# Designing an antibody Fv against a Flavobacterium STAS-like domain

The surface this antibody covers is built from helices and neighboring loops of a STAS-like domain-containing protein from Flavobacterium. It mixes nonpolar side chains with serines, threonines and charged groups. All structures and binding outcomes described here are computational predictions, not experimental measurements.

Target: MNVKMLSFGSSLSSRLKGREVFNIIKPDVLASDLLVLDFEGINLMTLSFGTELFDSLNYNGKENIEIINANQKIESIIKFCMTNLKPVLA

Starting design: VH: EVQLVESGGGVVQPGGSLRLSCVASGFNLYYHGINWVRQAPGKGLEWVAFVSAKIDYKYYAESVRGRFTISRDDSKNTVFLQMDSLRPEDTAIYYCAKPPPVGPRADPELAIGHWGQGTLVTVSS VL: QSALTQPASVSGSPGQSITISCTGTTSNIGDDAFVSWYQQHPGKAPKAIIFDISKRLSGISNRFSGSKFGNTASLTISGLQAEDEADYYCAALVDLGDTLFGGGTKVTVL

Structure prediction before any mutation:
Amino acid sequence: MNVKMLSFGSSLSSRLKGREVFNIIKPDVLASDLLVLDFEGINLMTLSFGTELFDSLNYNGKENIEIINANQKIESIIKFCMTNLKPVLA
Amino acid sequence: EVQLVESGGGVVQPGGSLRLSCVASGFNLYYHGINWVRQAPGKGLEWVAFVSAKIDYKYYAESVRGRFTISRDDSKNTVFLQMDSLRPEDTAIYYCAKPPPVGPRADPELAIGHWGQGTLVTVSS
Amino acid sequence: QSALTQPASVSGSPGQSITISCTGTTSNIGDDAFVSWYQQHPGKAPKAIIFDISKRLSGISNRFSGSKFGNTASLTISGLQAEDEADYYCAALVDLGDTLFGGGTKVTVL
């Protein structure tokens, strides 16, 4: 499954928007093994958006996630969200 | 019980260096990020630096970037703040604290809200 | 300075309710940033009382409640007691571990 994040806008902000994006992609995400999130053309992603999206993915048991075309700032936010939502111990 | 204990504060001249330690007990530091927060005499709280759990991401306030270095030694349950090129405006009590949990599903009963007692750093000529 | 704005002081009589405001911008509190509240008695270290806007830490009285509307987060203390006299700080996690603090509010119990 490949999700073009640009289809939701070039600036990804707020927890509400993060939840809305998850609800839109949820059926296809849960039906696929690998989720690829494509950040081409994304200028801004806030911590609130990222935390809400990745918490929703984690709560629904999604483990295989690949991030492509994220700029360095967005990639750092994603890694921060992922490390703060999942403990090392299972 | 959970404790954070800061040490290493003291009096230094401008341009000097100090290394602060924050020793955690009652929990495994490996799973937790740690903030340094400072408070100048009679002033409010100012965030200084953060180090993440597991993956060693380090973040600094602009006022200290390039002069301060945060690090962790999980085998000693300790976080450090190396402070170089100290200035009079760095004079403060320095606290270490476990940051509040992030994420909408964080459990309030597992959250840790206590800070250390702080260590005083005085930079004066 | 990108600090959050708090009133310098708020006062109330025992048993009353008071509210401390914490005003930011659309890019932090208006973006539903993770807001926390800290209580600091004179000569003591701060302690967290509220996190994620409205969640109380374990052991914190239900007289403390947090809320948000627009760009403003609020801490409400109901049933005000003498031991509530302290400094209160809001904070927002805004970027990559970057935390903004409010200037602090001195609560006085009359």
């Amino acid at each position: 499954m490949n999700v073009k994040m640009l289809s939701f806008g070039s600036s990804l902000s707020s927890r509400l928007k993060g939840r809305e994006v998850f609800n839109i992609i949820k059926p296809d995400v849960l039906a696929s093994d690998l989720l690829v999130l494509d950040f081409e053309g994304i200028n801004l992603m806030t911590l609130s958006f990222g935390t809400e999206l990745f918490d929703s993915l984690n709560y629904n048991g999604k483990e295989n996630i690949e991030i492509i075309n994220a700029n360095q700032k967005i990639e750092s936010i994603i890694k921060f969200c992922m490390t703060n939502l999942k403990p090392v111990l299972a | 019980e959970v404790q954070l204990v800061e040490s290493g504060g003291g009096v230094v001249q401008p341009g000097g260096s100090l290394r602060l330690s924050c020793v955690a007990s009652g929990f495994n530091l490996y799973y937790h990020g740690i903030n340094w927060v400072r408070q100048a005499p009679g002033k409010g709280l100012e965030w200084v630096a953060f180090v993440s759990a597991k993956i060693d991401y380090k973040y600094y306030a602009e006022s200290v970037r390039g002069r301060f270095t945060i690090s962790r030694d999980d085998s000693k349950n300790t976080v450090f703040l190396q402070m170089d090129s100290l200035r009079p405006e760095d004079t403060a009590i320095y606290y270490c604290a476990k940051p509040p949990p992030v994420g909408p599903r964080a459990d309030p009963e597992l959250a840790i809200g206590h800070w250390g007692q702080g260590t005083l750093v005085t930079v004066s000529s | 300075q990108s600090a959050l704005t708090q009133p310098a002081s708020v006062s109330g009589s025992p048993g009353q309710s008071i509210t401390i405001s914490c005003t930011g911008t659309t890019s932090n509190i208006g973006d539903d940033a993770f807001v926390s509240w800290y209580q600091q008695h004179p000569g003591k270290a701060p302690k967290a009382i509220i996190f994620d806007i409205s969640k109380r830490l374990s052991g914190i009285s239900n007289r403390f409640s947090g809320s948000k509307f627009g760009n403003t987060a609020s801490l409400t203390i109901s049933g005000l007691q003498a031991e509530d006299e302290a400094d209160y700080y809001c904070a927002a996690l805004v970027d990559l571990g970057d935390t903004l603090f409010g200037g602090g509010t001195k609560v006085t119990v009359l």

Numbering runs sequentially along each chain. Binder residues are labeled VH or VL, and unlabeled residues belong to the target. Each trial modifies the running best and is compared with it.

## Trial 1: VH Y31F

VH Y31, in CDR-H1, has no steady target contact. Removing its hydroxyl leaves the ranking about the same, so the starting design stays. The phenylalanine only grazes P87 and L89, probably too peripheral a contact to matter.

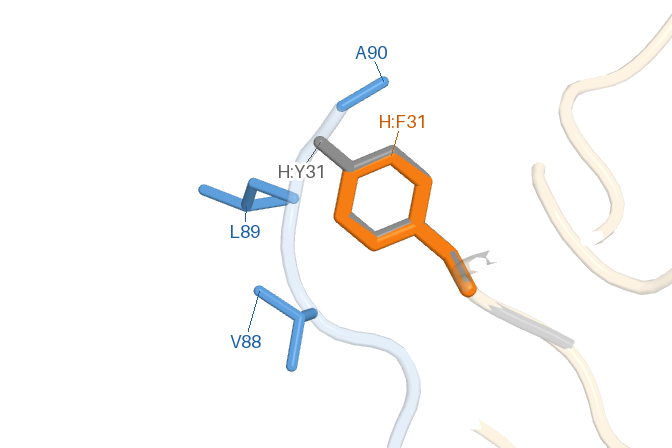
VH Y31F is overlaid near V88, L89 and A90, with the old side chain gray, the new one orange and target residues blue. The close-ups each come from a single predicted structure, whose polar contacts are dashed; the description keeps to bonds found in a majority of the models.

## Trial 2: VH Y30I/R105F and VL F34Q

VH Y30 makes no lasting contact. VH R105, in CDR-H3, forms a salt bridge with D55 and lies against Y59, while VL F34, in CDR-L1, rests on R15 and T51.

The variant ranks far lower and is dropped. No reliable binding pose emerges. Losing both a charge pair and an aromatic contact may be responsible, but the effects cannot be separated.

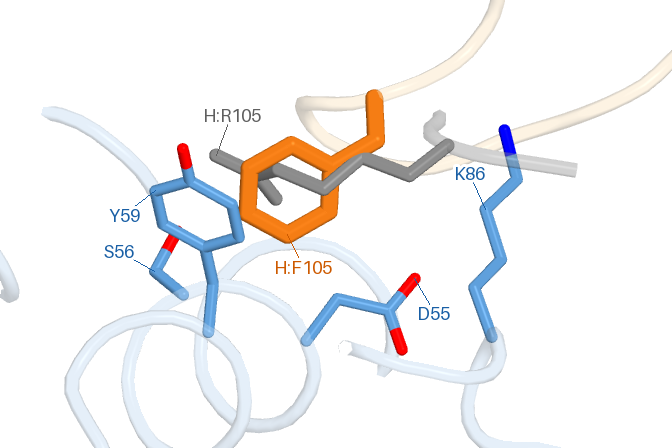
VH R105F is shown with D55, S56, Y59 and K86.

## Trial 3: VH S52Y

VH S52, a small CDR-H2 residue, does not consistently reach the target. The calculation strongly favors tyrosine, and this becomes the running best.

The new ring packs against F80, as VH I55 now does too. A large aromatic side chain likely fills space that serine leaves open, burying more of the target's nonpolar ring.

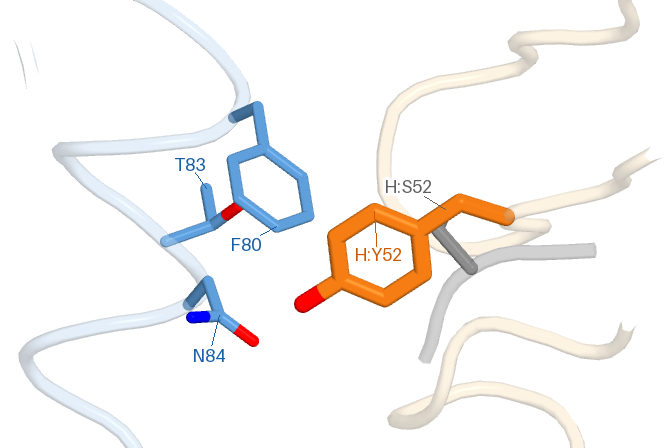
VH S52Y appears beside F80, T83 and N84.

## Trial 4: VH P104R

VH P104, in CDR-H3, lies against D55. With arginine the design ranks about level, and the running best stands.

Arginine keeps contact with D55, forms a salt bridge with E52 and hydrogen-bonds to S56. It also approaches the positive R19, and VL D32 loses a backbone hydrogen bond to S48. Gains and costs may cancel.

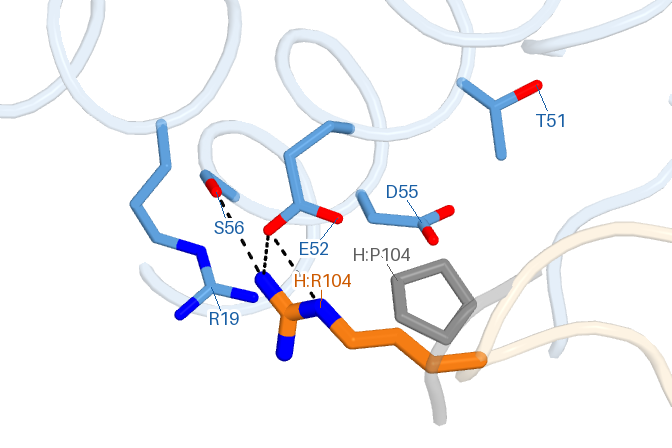
VH P104R is drawn among R19, T51, E52, D55 and S56.

## Trial 5: VH Y52S/P104L and VL F34L

VH Y52 contacts F80, VH P104 contacts D55, and VL F34 contacts R15 and T51. This combination is heavily disfavored and set aside.

The model cannot place the binder with confidence. Undoing the tyrosine probably costs something, but the starting design has a pose with serine there, so the leucines may contribute too.

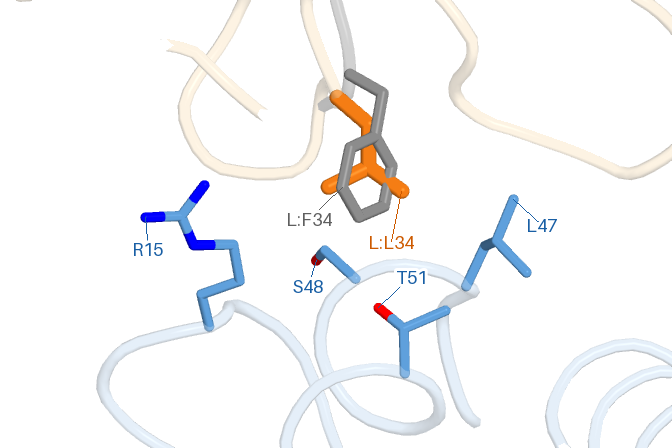
VL F34L is shown with R15, L47, S48 and T51.

## Trial 6: VH I55S/Y57F and VL L93V

In CDR-H2, VH I55 sits against K79 and F80, and VH Y57 against S76. VL L93, in CDR-L3, touches L47. The design falls far down the ranking and is not kept.

The phenylalanine still meets S76, but the serine has no steady contact and the valine hardly reaches L47. Shortening side chains over nonpolar surface is a plausible cause, though no substitution is isolated.

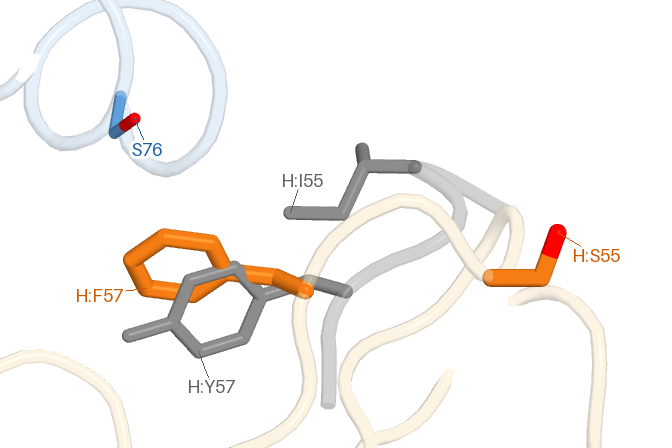
VH I55S/Y57F is overlaid near S76.

## Trial 7: VL D32E

VL D32, in CDR-L1, leans on R15 and hydrogen-bonds through its backbone to R15 and S48. The longer acid is neither favored nor disfavored, and aspartate stays.

Glutamate hydrogen-bonds to T46, S48 and the S14 backbone. This polar patch seems to offer alternative partners of similar value.

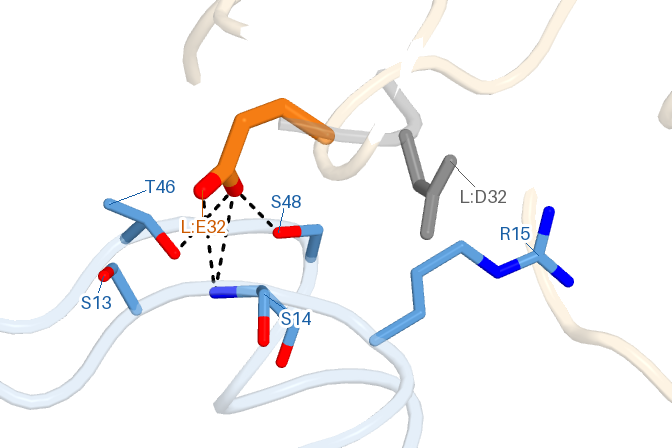
VL D32E is drawn with S13, S14, R15, T46 and S48.

## Trial 8: VH R105S

VH R105 pairs with D55 and lies against Y59. Serine ranks about equally and is not adopted.

It merely brushes N84 and K86, while VL D31 gains a hydrogen bond to S13 and VL F34 reaches S48. The salt bridge appears dispensable here, perhaps because water competes for the charges or the new contacts compensate.

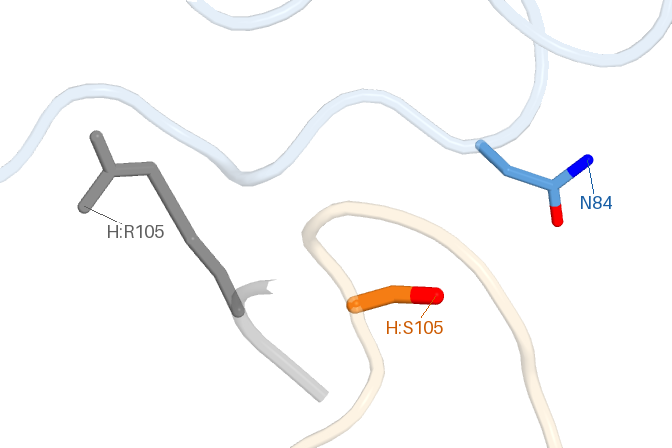
VH R105S is overlaid near N84.

## Trial 9: VL L93Y

VL L93 rests on L47. Tyrosine ranks higher and is carried forward.

It too packs on L47, while in CDR-L1 the hydrogen bonds to T46 and the S14 backbone pass from VL D31 to VL D32. The longer side chain may seat the light chain better, although the contacts do not clearly explain the gain.

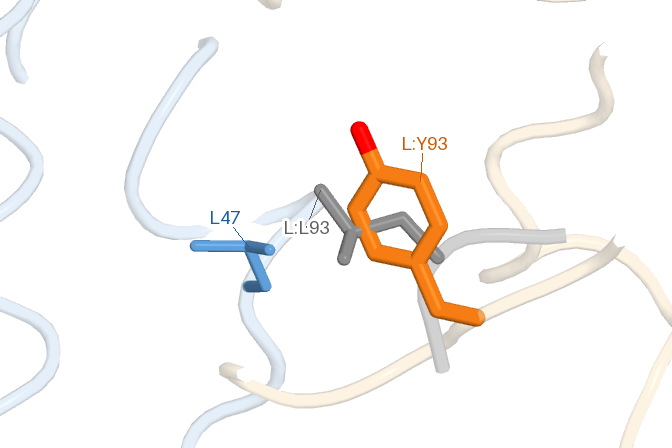
VL L93Y appears beside L47.

## Trial 10: VL Y93Q

The newly installed VL Y93 contacts L47. Glutamine makes no appreciable difference to the ranking, so tyrosine remains.

Glutamine holds the L47 contact, though VL L96 loses its own. VL V94 gains a backbone-to-backbone hydrogen bond with L47, and VH Y57 bonds to K73. A ring seems unnecessary: tyrosine and glutamine both reach farther than leucine and end in polar groups.

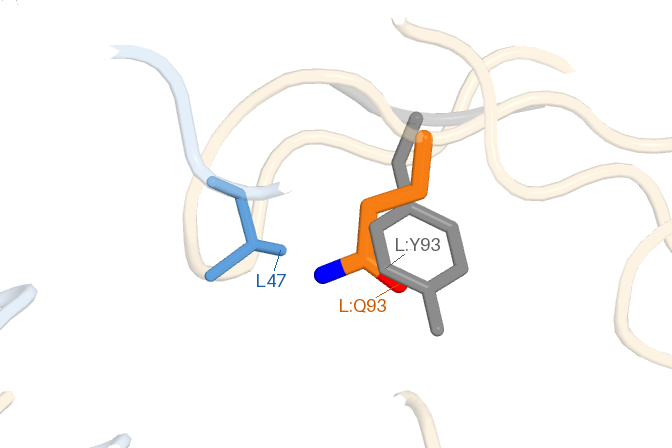
VL Y93Q is shown next to L47.

## Trial 11: VH P104L and VL F34Y/I53T

VH P104 touches D55, and VL F34 now lies against R15, L47, S48 and T51. VL I53, in CDR-L2, skims R15. The calculation disfavors this set, and it is discarded.

Leucine stays on D55 and adds a backbone hydrogen bond, tyrosine hydrogen-bonds to T51, and threonine makes no steady contact. Burying a hydroxyl may cost more than its bond returns, but any of these substitutions could be responsible.

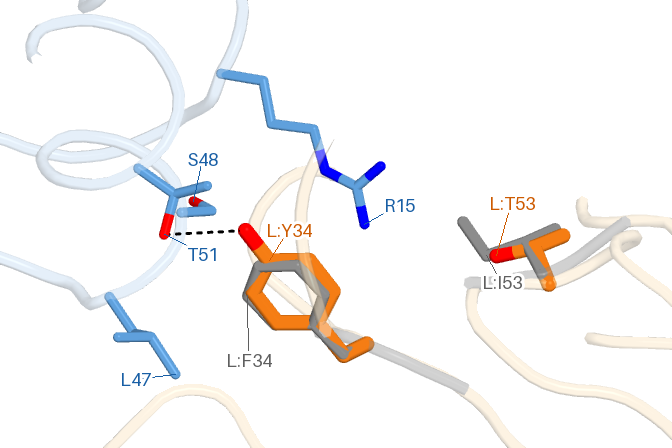
VL F34Y/I53T is drawn with R15, L47, S48 and T51.

## Trial 12: VH P104R and VL D31N/Y93Q

VH P104 contacts D55, VL Y93 contacts L47, and VL D31 lies only loosely against S14, R15 and S48. The variant ranks higher and takes over as the running best.

Glutamine keeps the L47 contact, and arginine just grazes K86. Asparagine hydrogen-bonds to S13, while neighboring VL D32 trades its bonds to S14 and T46 for a salt bridge and a backbone-directed hydrogen bond with R15. Removing an adjacent negative charge may let that aspartate settle. The other substitutions were neutral in earlier trials, which points toward VL D31N without isolating it.

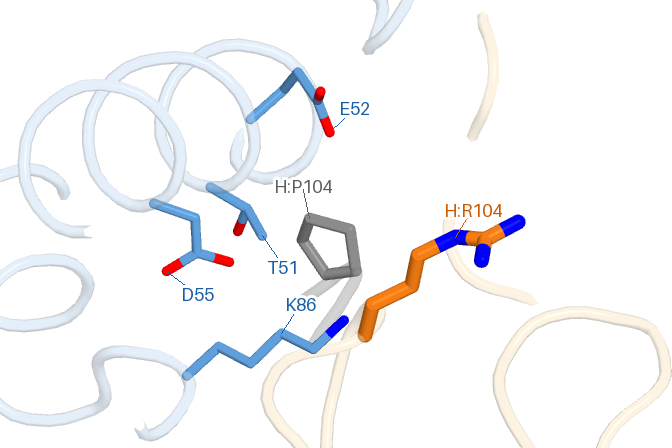
VH P104R is shown with T51, E52, D55 and K86.

## Trial 13: VH G103P

VH G103, in CDR-H3, makes only glancing contact with T51. The ranking is essentially unchanged, and glycine is retained.

Proline has no steady target contact, although VH L110 now meets L47. The loop apparently tolerates a stiffer residue without profiting from it.

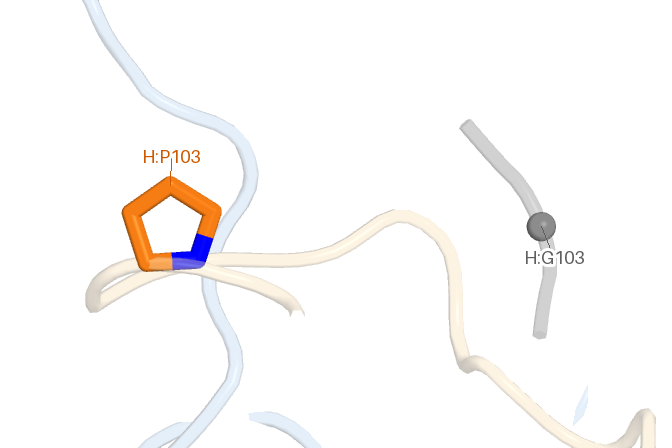
VH G103P is overlaid, with no target residue close enough to draw.

## Trial 14: VH Y57S/Y59H and VL D32E

VH Y57 lies against K73 and S76 and hydrogen-bonds to K73, which VH Y59 barely reaches. VL D32 contacts S14 and S48 and forms the R15 salt bridge. The variant ranks much lower and goes no further.

Serine and histidine only skim S76, and glutamate keeps just the backbone bond to S48. Contacts thin on both chains, which likely explains the fall. Glutamate was tolerated earlier, before this salt bridge had formed.

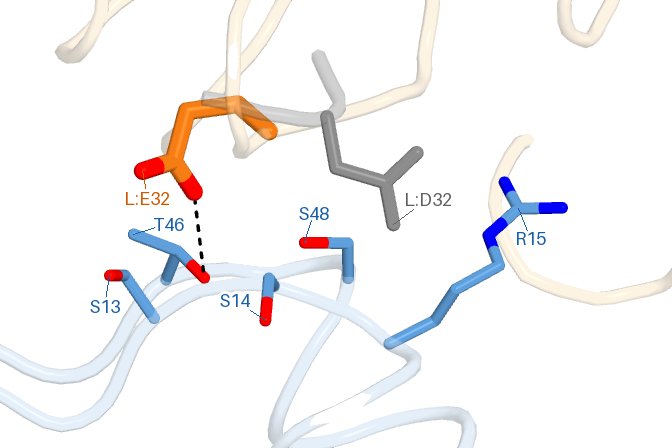
VL D32E appears with S13, S14, R15, T46 and S48.

## Trial 15: VH Y59E/R105E and VL V94T

VH Y59 is at the edge of K73, and VH R105 pairs with D55. VL V94, in CDR-L3, rests on T46 and bonds to the L47 backbone. These substitutions are strongly disfavored together, and none is kept.

The predicted pose is too uncertain to give contacts. Glutamate facing D55 could be repelled, a cost serine would not pay, but the other substitutions may share the blame.

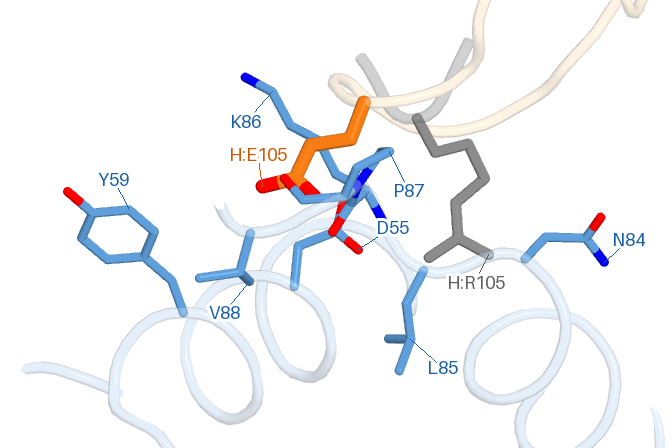
VH R105E is overlaid near D55, Y59 and the stretch from N84 to V88.

## Trial 16: VH K54R/V102P and VL N31D

VH K54, in CDR-H2, touches T83, and VH V102, in CDR-H3, touches F80. VL N31 hydrogen-bonds to S13. The design ranks lower, leaving the running best in place.

Arginine stays on T83, proline meets L47 and F80, and VH R104 pairs with E52. However, the restored aspartate lacks the S13 bond, and VL D32 returns to its earlier partners, losing the R15 salt bridge. This supports the reading of trial 12, though the heavy-chain substitutions prevent a clean test.

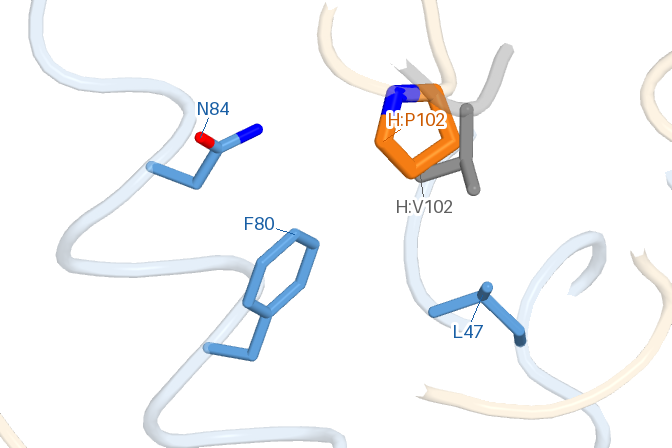
VH V102P is drawn with L47, F80 and N84.

## Trial 17: VH I55F

VH I55 packs against K79 and F80. Phenylalanine is disfavored by the calculation, so isoleucine stays.

The ring contacts K79 and T83 but leaves F80, and VH K54 loses T83. A branched aliphatic side chain probably fits here better than a broad, flat one.

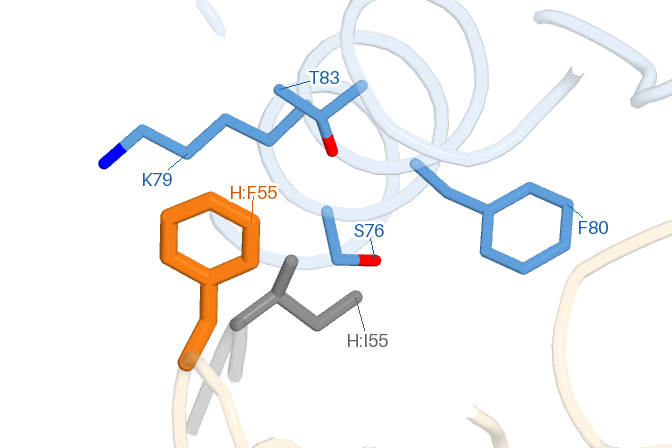
VH I55F is shown among S76, K79, F80 and T83.

## The final design

The overall best comes from trial 12 and carries VH S52Y/P104R and VL D31N/L93Q. It ranks far higher than the start, and its interface is predicted with confidence.

Final design: VH: EVQLVESGGGVVQPGGSLRLSCVASGFNLYYHGINWVRQAPGKGLEWVAFVYAKIDYKYYAESVRGRFTISRDDSKNTVFLQMDSLRPEDTAIYYCAKPPPVGRRADPELAIGHWGQGTLVTVSS VL: QSALTQPASVSGSPGQSITISCTGTTSNIGNDAFVSWYQQHPGKAPKAIIFDISKRLSGISNRFSGSKFGNTASLTISGLQAEDEADYYCAAQVDLGDTLFGGGTKVTVL

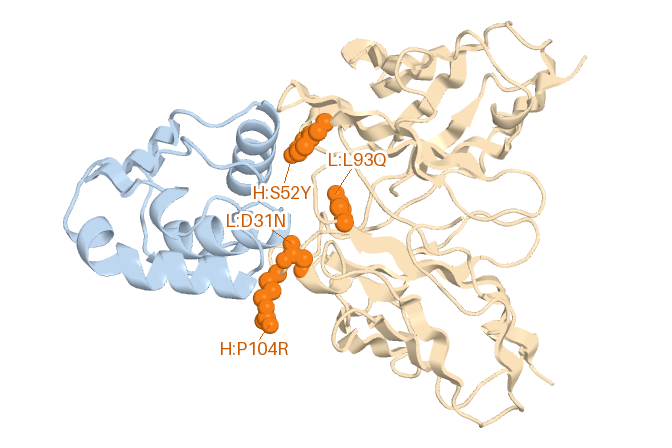
The whole final complex shows the target in pale blue and the binder in pale orange, with side chains that differ from the start as orange spheres.

## What this target wants from a binder

The predictions favor close packing around F80. VH Y52 gives the clearest gain, covering that ring and, in the final model, hydrogen-bonding to N84. Branched nonpolar residues at VH I55, VH V102 and VL L96 complete the cluster. Along the same helix, VH Y57 meets K73 and S76, and VL D95 pairs with K73.

At L47, the calculation favors tyrosine or glutamine at VL position 93, with VL V94 bonding to the backbone. Around R15, the best design places acids at VL D32 and VL D52, a neutral amide at VL N31 and an aromatic ring at VL F34, though their separate contributions remain uncertain. VH positions 31, 103, 104 and 105 each tolerate a substitution with little predicted effect.

The predictions argue against serine at VH position 52 and phenylalanine at VH position 55. With less certainty, because the substitutions came in groups, they also disfavor shrinking VH I55 or VH Y57, replacing VL F34, restoring the acid at VL position 31, and placing a negative charge opposite D55.